Scientist: The target is a thioredoxin-like fold domain-containing protein from Breznakiellaceae.

Target sequence: MHSIEIYGYGDQEICSGCEGHCGDCAPGAKKATRLLVSEFESLISKTDFSGDVRFYEATEENLRRNEDVRKILTMADLAPAIVLDGKLLFLGGFSPEGLVEEVKKRI

Starting nanobody, numbered sequentially along the chain: QVQLQESGGGLVQPGGSLRLSCAASGSLSGFVMVGWYRQAPGKQRELVAAIVLGDFLYYADSVKGRFTISRDNAKNTVYLQMNSLKPEDTAVYYCTAIESDGDDRYWGQGTQVTVSS

Predicted complex (target, then binder):
């Protein structure tokens, strides 16, 4: 059983998979974080992944769960942060398909 | 307090390489994040690469595959190897670090990188 925790700002639009150049994303390449998380949840549910996936809005209360994530999000201004089994897996904009592949490489 | 000192900037032709160094006055193990920001004239500062939580390597999409961040803990030094440099990489590069035990953040004075033919 694995645990995936995603910390971020649900309404924040982030790059969802620019081919190596997210800073120059075309219009429509950015999506709200909650949408990308929902797409990721749908994709990973269709795999043999065994575990929980949870999204935590980056509130003070939720960020108390992980002090390092709090600093990354609030001081380094990097979001979202994806944590797999207590270890930082990914940071910043992601494609849902790419994130599934990163999870599969680690388990 | 921790001091960060950058070096290694300069003028280089497109396709060339540079290696930036950031020497810290204290142990690198005390940082949740250490890395490099850059700022080009008339543009906002952007994070380029970072070492996060000791061993996670972050890269901005614009530099993936061309830049490599690394560190030497014995020398308390972080490096940014920049290959296949492009004119759009022209900027002042700043070393930065965020403490693990506290909310202090440190910045270097910056080093100029200019990519021009």
């Amino acid at each position: 059983m694995h645990s995936i925790e995603i910390y971020g700002y649900g309404d924040q639009e982030i790059c969802s998979g620019c081919e190596g150049h997210c800073g120059d994303c075309a219009p429509g390449a950015k999506k709200a974080t909650r949408l990308l998380v929902s797409e990721f949840e749908s994709l990973i549910s269709k795999t043999d992944f065994s575990g929980d996936v949870r999204f935590y809005e980056a509130t003070e209360e939720n960020l108390r769960r992980n002090e390092d994530v709090r600093k990354i999000l609030t001081m380094a201004d990097l979001a979202p942060a994806i944590v797999l089994d207590g270890k930082l897996l990914f940071l910043g904009g992601f494609s849902p398909e790419g994130l599934v592949e990163e999870v599969k490489k680690r388990i | 307090q921790v001091q960060l000192q950058e070096s290694g900037g300069g003028l280089v032709q497109p396709g060339g390489s540079l290696r930036l160094s950031c020497a810290a006055s204290g142990s690198l193990s005390g940082f949740v994040m250490v890395g490099w920001y850059r700022q080009a004239p008339g543009k906002q500062r952007e994070l380029v690469a970072a070492i996060v939580l000791g061993d996670f390597l972050y890269y901005a999409d614009s530099v993936k595959g061309r830049f490599t961040i690394s560190r030497d803990n014995a020398k308390n030094t972080v490096y940014l190897q920049m290959n296949s440099l492009k004119p759009e990489d022209t900027a002042v590069y700043y070393c930065t670090a965020i403490e693990s035990d506290g909310d202090d953040r440190y910045w270097g004075q910056g080093t100029q990188v200019t990519v021009s033919s």

Colleague: All structures and binding effects here are inferred by computation, not observed.

Scientist: What happens with the binder's leucine 53 to phenylalanine and aspartate 103 to threonine?

Colleague: Leu53, in CDR2, rests against the target's Asp68, Ile72 and Leu88. Asp103, in CDR3, forms a salt bridge with target Arg70, near the like-charged Glu67. Predicted affinity falls sharply. Phe53 trades Ile72 for Val69, and neutral Thr103 loses the bridge. Either could be responsible.

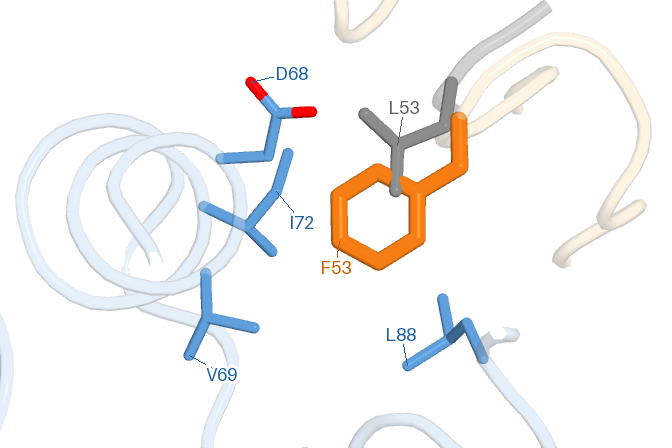
Leucine 53 to phenylalanine beside Asp68, Val69, Ile72 and Leu88, with the old side chain gray, the new one orange and the target blue. Here and below, any dashes link polar atoms that lie close in one sampled model; the text counts only contacts that most of the models share.

Scientist: And phenylalanine 56 to tryptophan, glycine 102 to glutamine and aspartate 103 to glutamate?

Colleague: Phe56 lies along the target strand from Leu88 to Leu91, Gly102 makes a backbone hydrogen bond to target Lys71, and Asp103 pairs with Arg70. Computed binding goes down. Trp56 adds a bond to Leu89's backbone and Glu103 keeps the bridge, but binder positions 99 and 102 release Lys71, which may outweigh that.

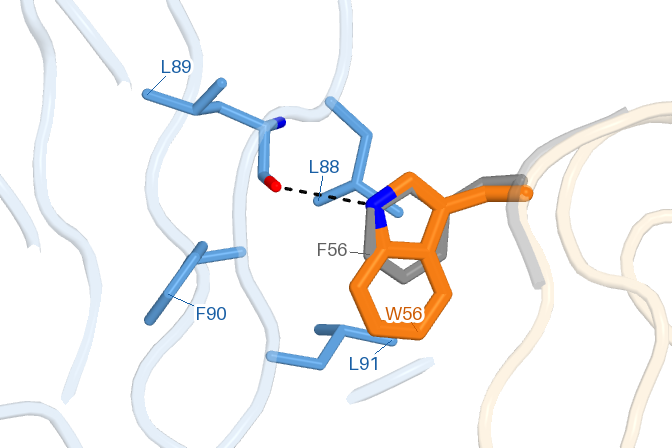
Phenylalanine 56 to tryptophan along target Leu88, Leu89, Phe90 and Leu91.

Scientist: What about tyrosine 58 to tryptophan alone?

Colleague: This CDR2 tyrosine touches the target's Leu78 and Leu91. The result is a predicted gain, so the mutant becomes the running best. Trp58 meets the same leucines, and its larger ring probably covers their nonpolar surface better.

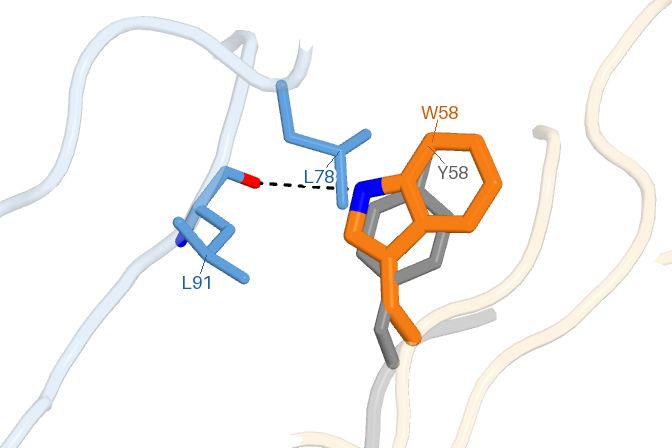
Tyrosine 58 to tryptophan beside target Leu78 and Leu91.

Scientist: How does valine 32 to aspartate fare?

Colleague: Val32, in CDR1, sits against the target's Asp68 and Lys71. Predicted affinity falls. Asp32 forms a salt bridge with Lys71, but the pose shifts and the binder loses contacts with Leu78, Leu88 and Phe90. The new charge pair apparently cannot repay that hydrophobic packing.

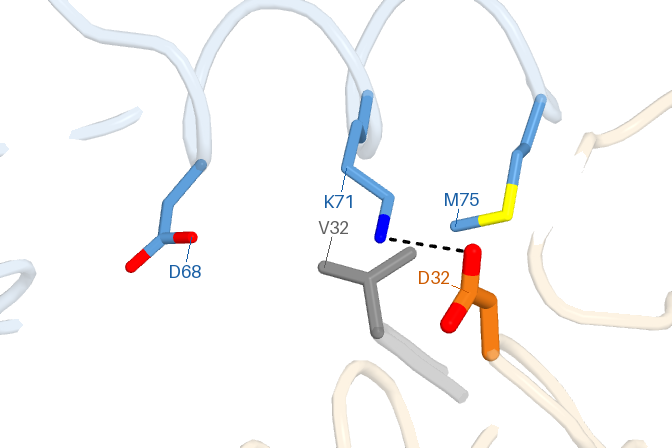
Valine 32 to aspartate among target Asp68, Lys71 and Met75.

Scientist: And serine 100 to lysine?

Colleague: Ser100, in CDR3, has a backbone hydrogen bond to target Lys71. Computed binding is about the same, so Ser100 stays. Lys100 keeps that bond and adds a salt bridge with target Asp68, perhaps earning only what it costs to shed water from both charges.

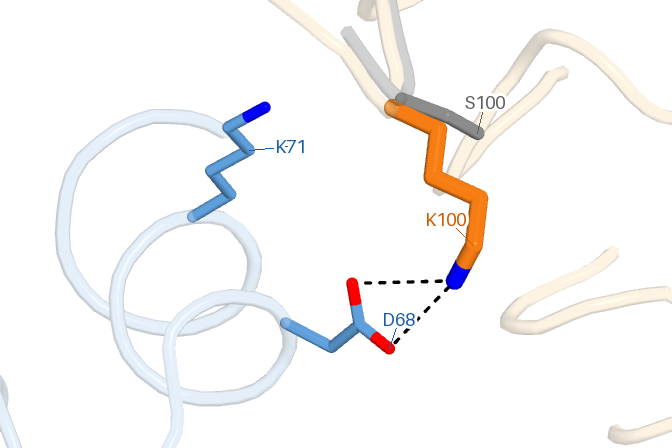
Serine 100 to lysine near target Asp68 and Lys71.

Scientist: What of phenylalanine 56 to tyrosine with glycine 102 to serine?

Colleague: Phe56 covers the target's Leu88 to Leu91, and Gly102 bonds to Lys71. Predicted affinity rises, and both mutations join the running best. Tyr56 adds a hydrogen bond to Leu91's backbone while Ser102 preserves the Lys71 link. The extra bond may help, though neither mutation is isolated.

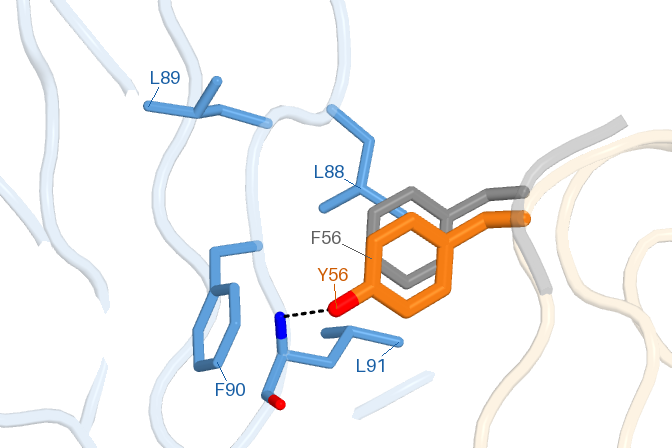
Phenylalanine 56 to tyrosine along target Leu88, Leu89, Phe90 and Leu91.

Scientist: Suppose we take aspartate 103 to threonine and arginine 105 to glutamate?

Colleague: Asp103 pairs with target Arg70 and touches Met75. Arg105, also in CDR3, lies against Met75 and hydrogen-bonds to its backbone. There is a large predicted loss. Both replacements merely graze Lys71 and the pose moves, suggesting the loop has lost its anchoring.

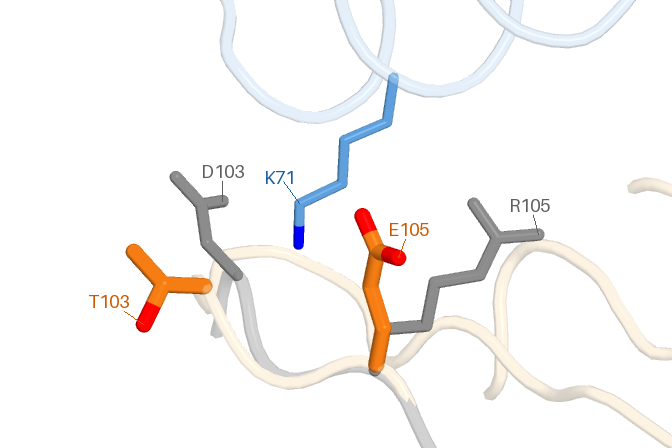
Aspartate 103 to threonine and arginine 105 to glutamate near target Lys71, with the old binder overlaid on the new pose.

Scientist: And tyrosine 56 to methionine with aspartate 101 to proline?

Colleague: Tyr56 packs along the target strand and bonds to Leu91, while Asp101 only brushes Lys71. Computed binding goes down steeply. Met56 keeps the packing without the bond, Pro101 has no lasting contact, and the binder shifts. Losing the ring or stiffening CDR3 could each explain it.

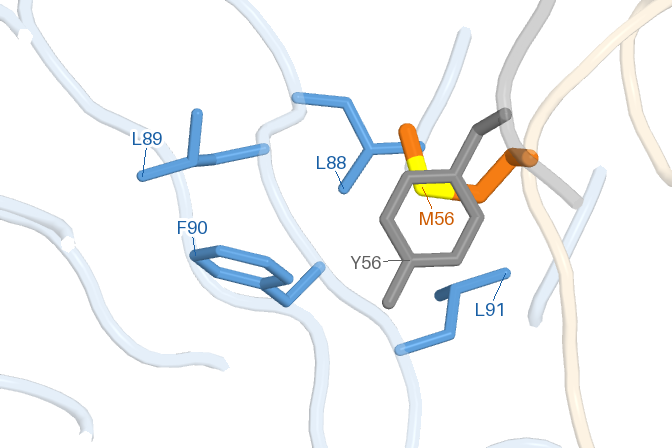
Tyrosine 56 to methionine along target Leu88, Leu89, Phe90 and Leu91.

Scientist: What about glycine 54 to aspartate, serine 100 to lysine and arginine 105 to glutamine?

Colleague: Gly54 has no stable target contact, Ser100 bonds to target Lys71, and Arg105 holds Met75. Predicted affinity rises, and all three carry forward. Lys100 pairs with Asp68, Gln105 hardly reaches Met75, and Asp54 stays unengaged, but the binder's Asp55 gains a salt bridge with target Lys87. Lys100 alone made no difference earlier, so the other mutations or the combination probably matter.

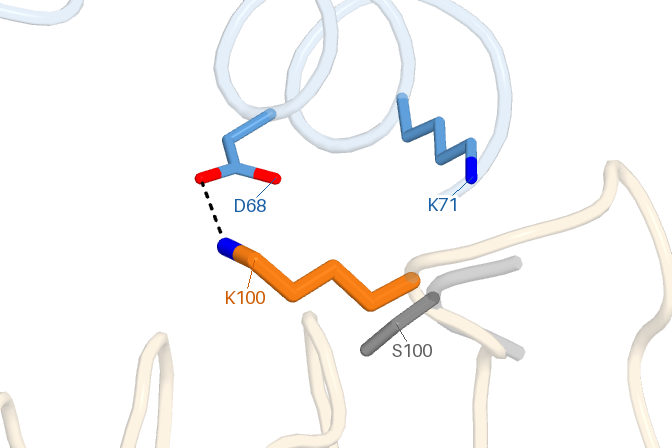
Serine 100 to lysine near target Asp68 and Lys71.

Scientist: How about isoleucine 98 to arginine with aspartate 103 to threonine?

Colleague: Ile98, in CDR3, rests on the target's Lys71 and Met75, and Asp103 pairs with Arg70. The predicted loss is large, and no reliable binding arrangement emerges. Plausibly, adding positive charge and removing negative charge suits this basic patch poorly.

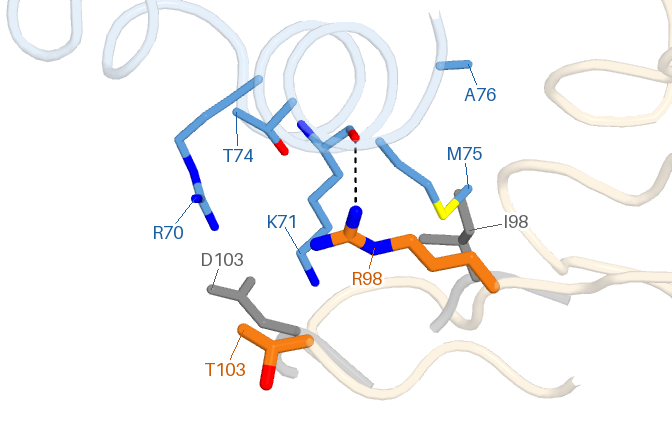
Isoleucine 98 to arginine and aspartate 103 to threonine near target Arg70, Lys71, Thr74, Met75 and Ala76.

Scientist: And aspartate 55 to glutamate, leucine 57 to glycine and glutamate 99 to tyrosine?

Colleague: Asp55 pairs with target Lys87, Leu57 has no persistent contact, and Glu99 bonds through its backbone to Lys71. Computed binding goes down. Glu55 and Tyr99 preserve those interactions, so the contacts do not explain the loss.

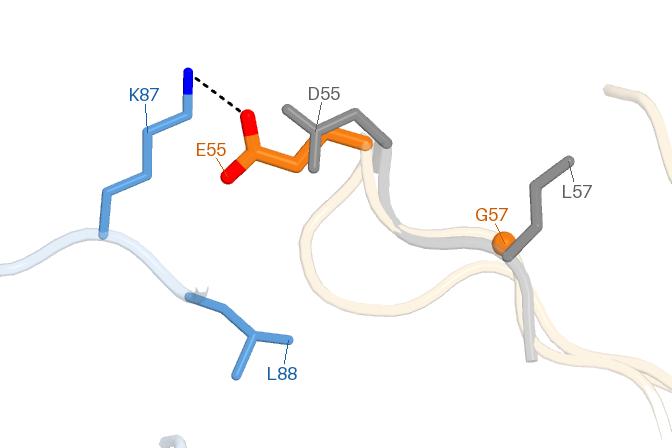
Aspartate 55 to glutamate and leucine 57 to glycine near target Lys87 and Leu88.

Scientist: What comes of valine 32 to tyrosine, leucine 57 to glutamine and aspartate 103 to tyrosine?

Colleague: Val32 now touches the target's Lys71 and Ile72, Leu57 is unengaged, and Asp103 bridges to Arg70. Predicted affinity falls a long way. The placement is too uncertain to read contacts, but the rings may crowd the helix, and Tyr103 cannot form a salt bridge.

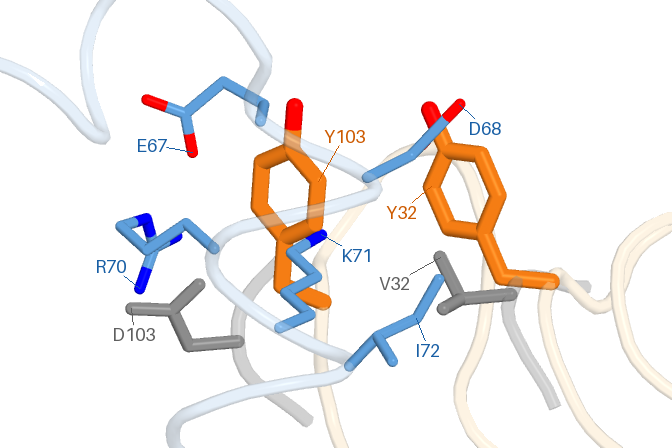
Aspartate 103 to tyrosine and valine 32 to tyrosine, overlaid on the earlier pose beside target Glu67, Asp68, Arg70, Lys71 and Ile72.

Scientist: And valine 32 to phenylalanine, isoleucine 98 to phenylalanine and aspartate 103 to glutamate?

Colleague: Val32 and Ile98 share target Lys71, also touching Ile72 and Met75 respectively, while Asp103 holds Arg70. This gives a predicted loss. Both rings meet Met75, and Glu103 keeps its bridge but approaches the target's negative Glu67. The binder's Glu99 and Lys100 lose their links to Lys71 and Asp68 respectively, perhaps displaced by the added bulk.

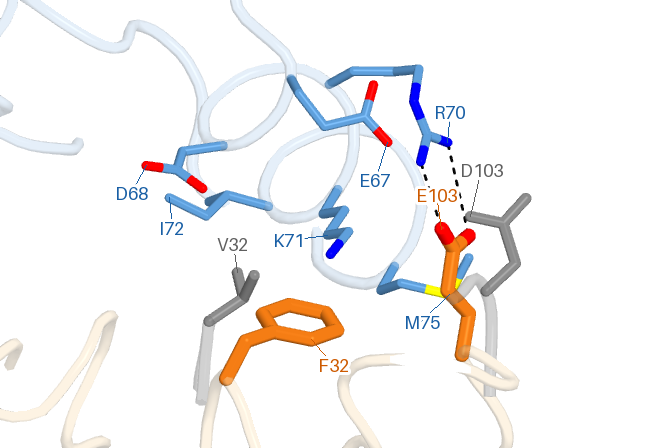
Aspartate 103 to glutamate and valine 32 to phenylalanine beside target Glu67, Asp68, Arg70, Lys71, Ile72 and Met75.

Scientist: What about glycine 30 to alanine, tryptophan 58 to tyrosine and serine 102 to threonine?

Colleague: Gly30 has no regular partner, Trp58 lies on target Leu78, and Ser102 bonds to Lys71. Computed binding goes down. Tyr58 and Thr102 keep those contacts, though binder Lys100 loses Asp68. The smaller ring is a likely contributor, since tryptophan alone was favored there earlier.

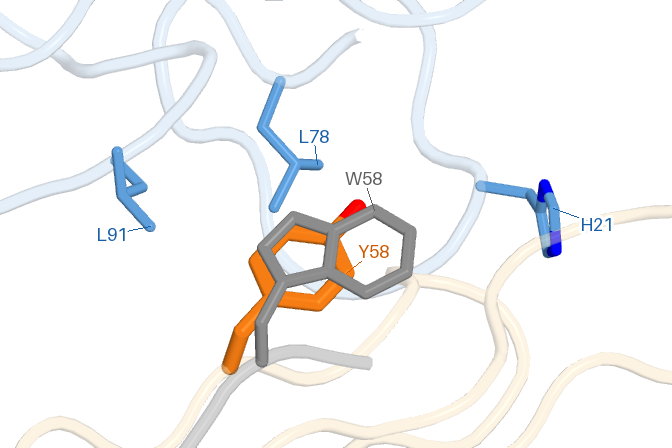
Tryptophan 58 to tyrosine near target His21, Leu78 and Leu91.

Scientist: Then isoleucine 98 to proline, aspartate 103 to glutamate and glutamine 105 to isoleucine?

Colleague: Ile98 contacts the target's Lys71 and Met75, Asp103 pairs with Arg70, and Gln105 skims Met75. Predicted affinity falls heavily. Glu103 retains the bridge, but Pro98 loses Lys71, Ile105 disengages, and binder Asp55 releases Lys87. Proline may distort the base of CDR3.

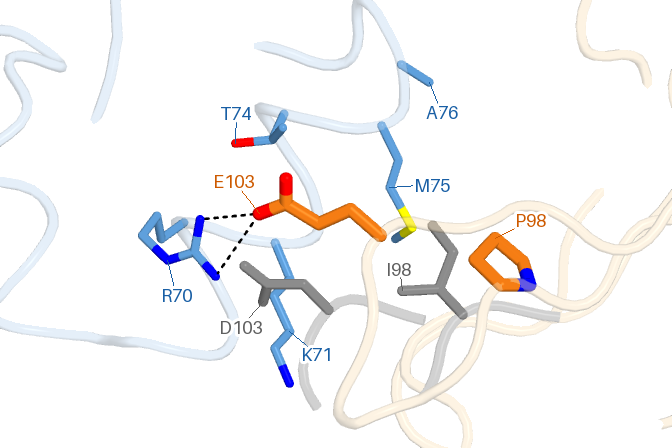
Aspartate 103 to glutamate and isoleucine 98 to proline near target Arg70, Lys71, Thr74, Met75 and Ala76.

Scientist: And aspartate 104 to glutamate by itself?

Colleague: Asp104, in CDR3, scarcely reaches target Met75. Computed binding holds about level, and the running best stands. Glu104 is equally peripheral, so its extra length probably has little to act on.

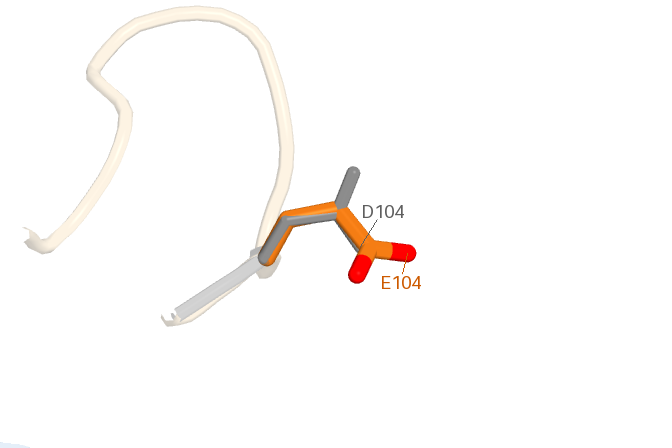
Aspartate 104 to glutamate, with no target residue near enough to draw.

Scientist: How does lysine 100 to arginine compare?

Colleague: Lys100 pairs with target Asp68 and bonds through its backbone to Lys71. Predicted affinity is essentially unchanged, so lysine stays. Arg100 makes both interactions, suggesting either positive side chain serves.

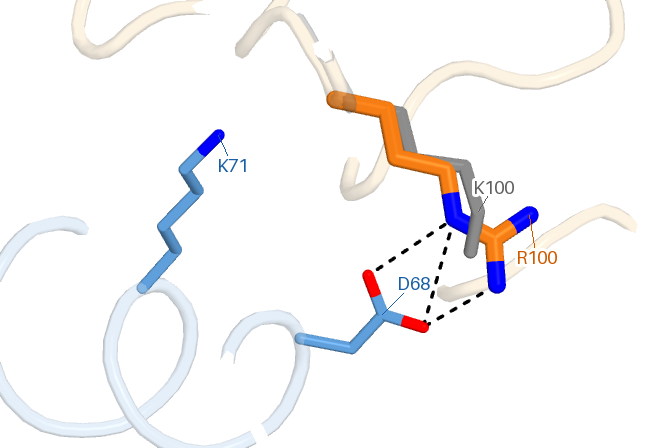
Lysine 100 to arginine near target Asp68 and Lys71.

Scientist: What about leucine 53 to valine, isoleucine 98 to threonine and aspartate 103 to tyrosine?

Colleague: Leu53 meets the target's Asp68, Ile72 and Leu88, Ile98 meets Lys71 and Met75, and Asp103 holds Arg70. A large predicted loss follows, with no dependable pose. Shrinking nonpolar side chains while removing the acid may weaken several anchors at once.

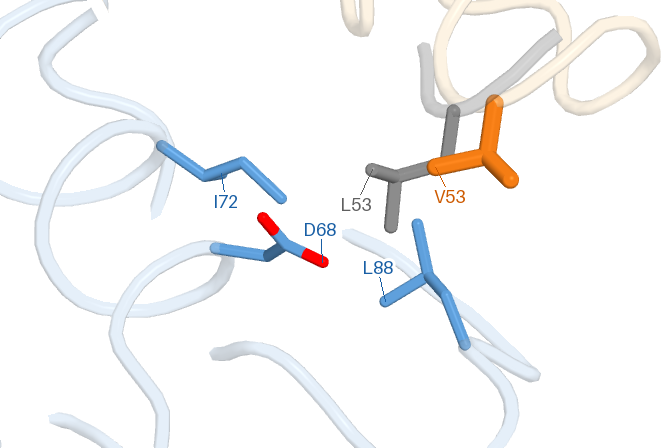
Leucine 53 to valine, overlaid on the earlier pose beside target Asp68, Ile72 and Leu88.

Scientist: And leucine 53 to proline with serine 102 to asparagine?

Colleague: Leu53 spans the target's Asp68, Ile72 and Leu88, and Ser102 bonds to Lys71. Computed binding goes far down. Asn102 keeps its bond, but Pro53 retains only Asp68, and binder Asp55 loses Lys87. Lost hydrophobic packing or a bent CDR2 seems likely.

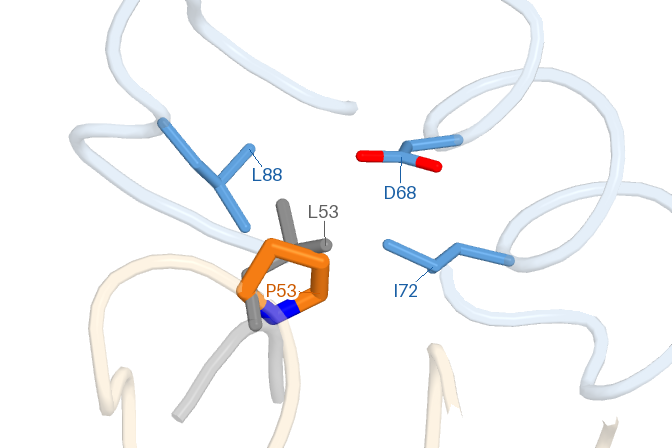
Leucine 53 to proline beside target Asp68, Ile72 and Leu88.

Scientist: Which design is best overall?

Colleague: The one carrying Asp54, Tyr56, Trp58, Lys100, Ser102 and Gln105. Its predicted affinity is far above the start's, and its interface is confidently modelled.

Its sequence: QVQLQESGGGLVQPGGSLRLSCAASGSLSGFVMVGWYRQAPGKQRELVAAIVLDDYLWYADSVKGRFTISRDNAKNTVYLQMNSLKPEDTAVYYCTAIEKDSDDQYWGQGTQVTVSS

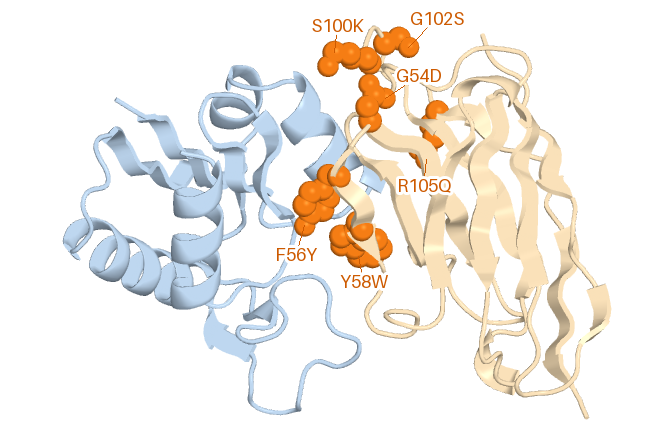
The whole final complex, target pale blue and binder pale orange, with side chains that differ from the start as orange spheres.

Scientist: So what does this target want from a binder?

Colleague: The predictions favor hydrophobic cover from CDR2: Val52 and Leu53 on the target's Ile72 and Leu88, Tyr56 along the strand with a hydrogen bond to Leu91, and Trp58 on Leu78. Tryptophan 58 is the only gain isolated to one mutation.

On the target's helix, they favor the binder's aliphatic Val32 and Ile98, and backbone bonds to Lys71 from positions 99, 100 and 102. Binder Asp103 and Asp55 complement target Arg70 and Lys87, while position 100 accepts serine, lysine or arginine.

They disfavor aspartate or large rings at 32, prolines in the contacting loops, and replacing Leu53, Ile98 or Asp103, even glutamate for that aspartate. Except for aspartate 32, those warnings come from combined mutations, so individual blame remains uncertain.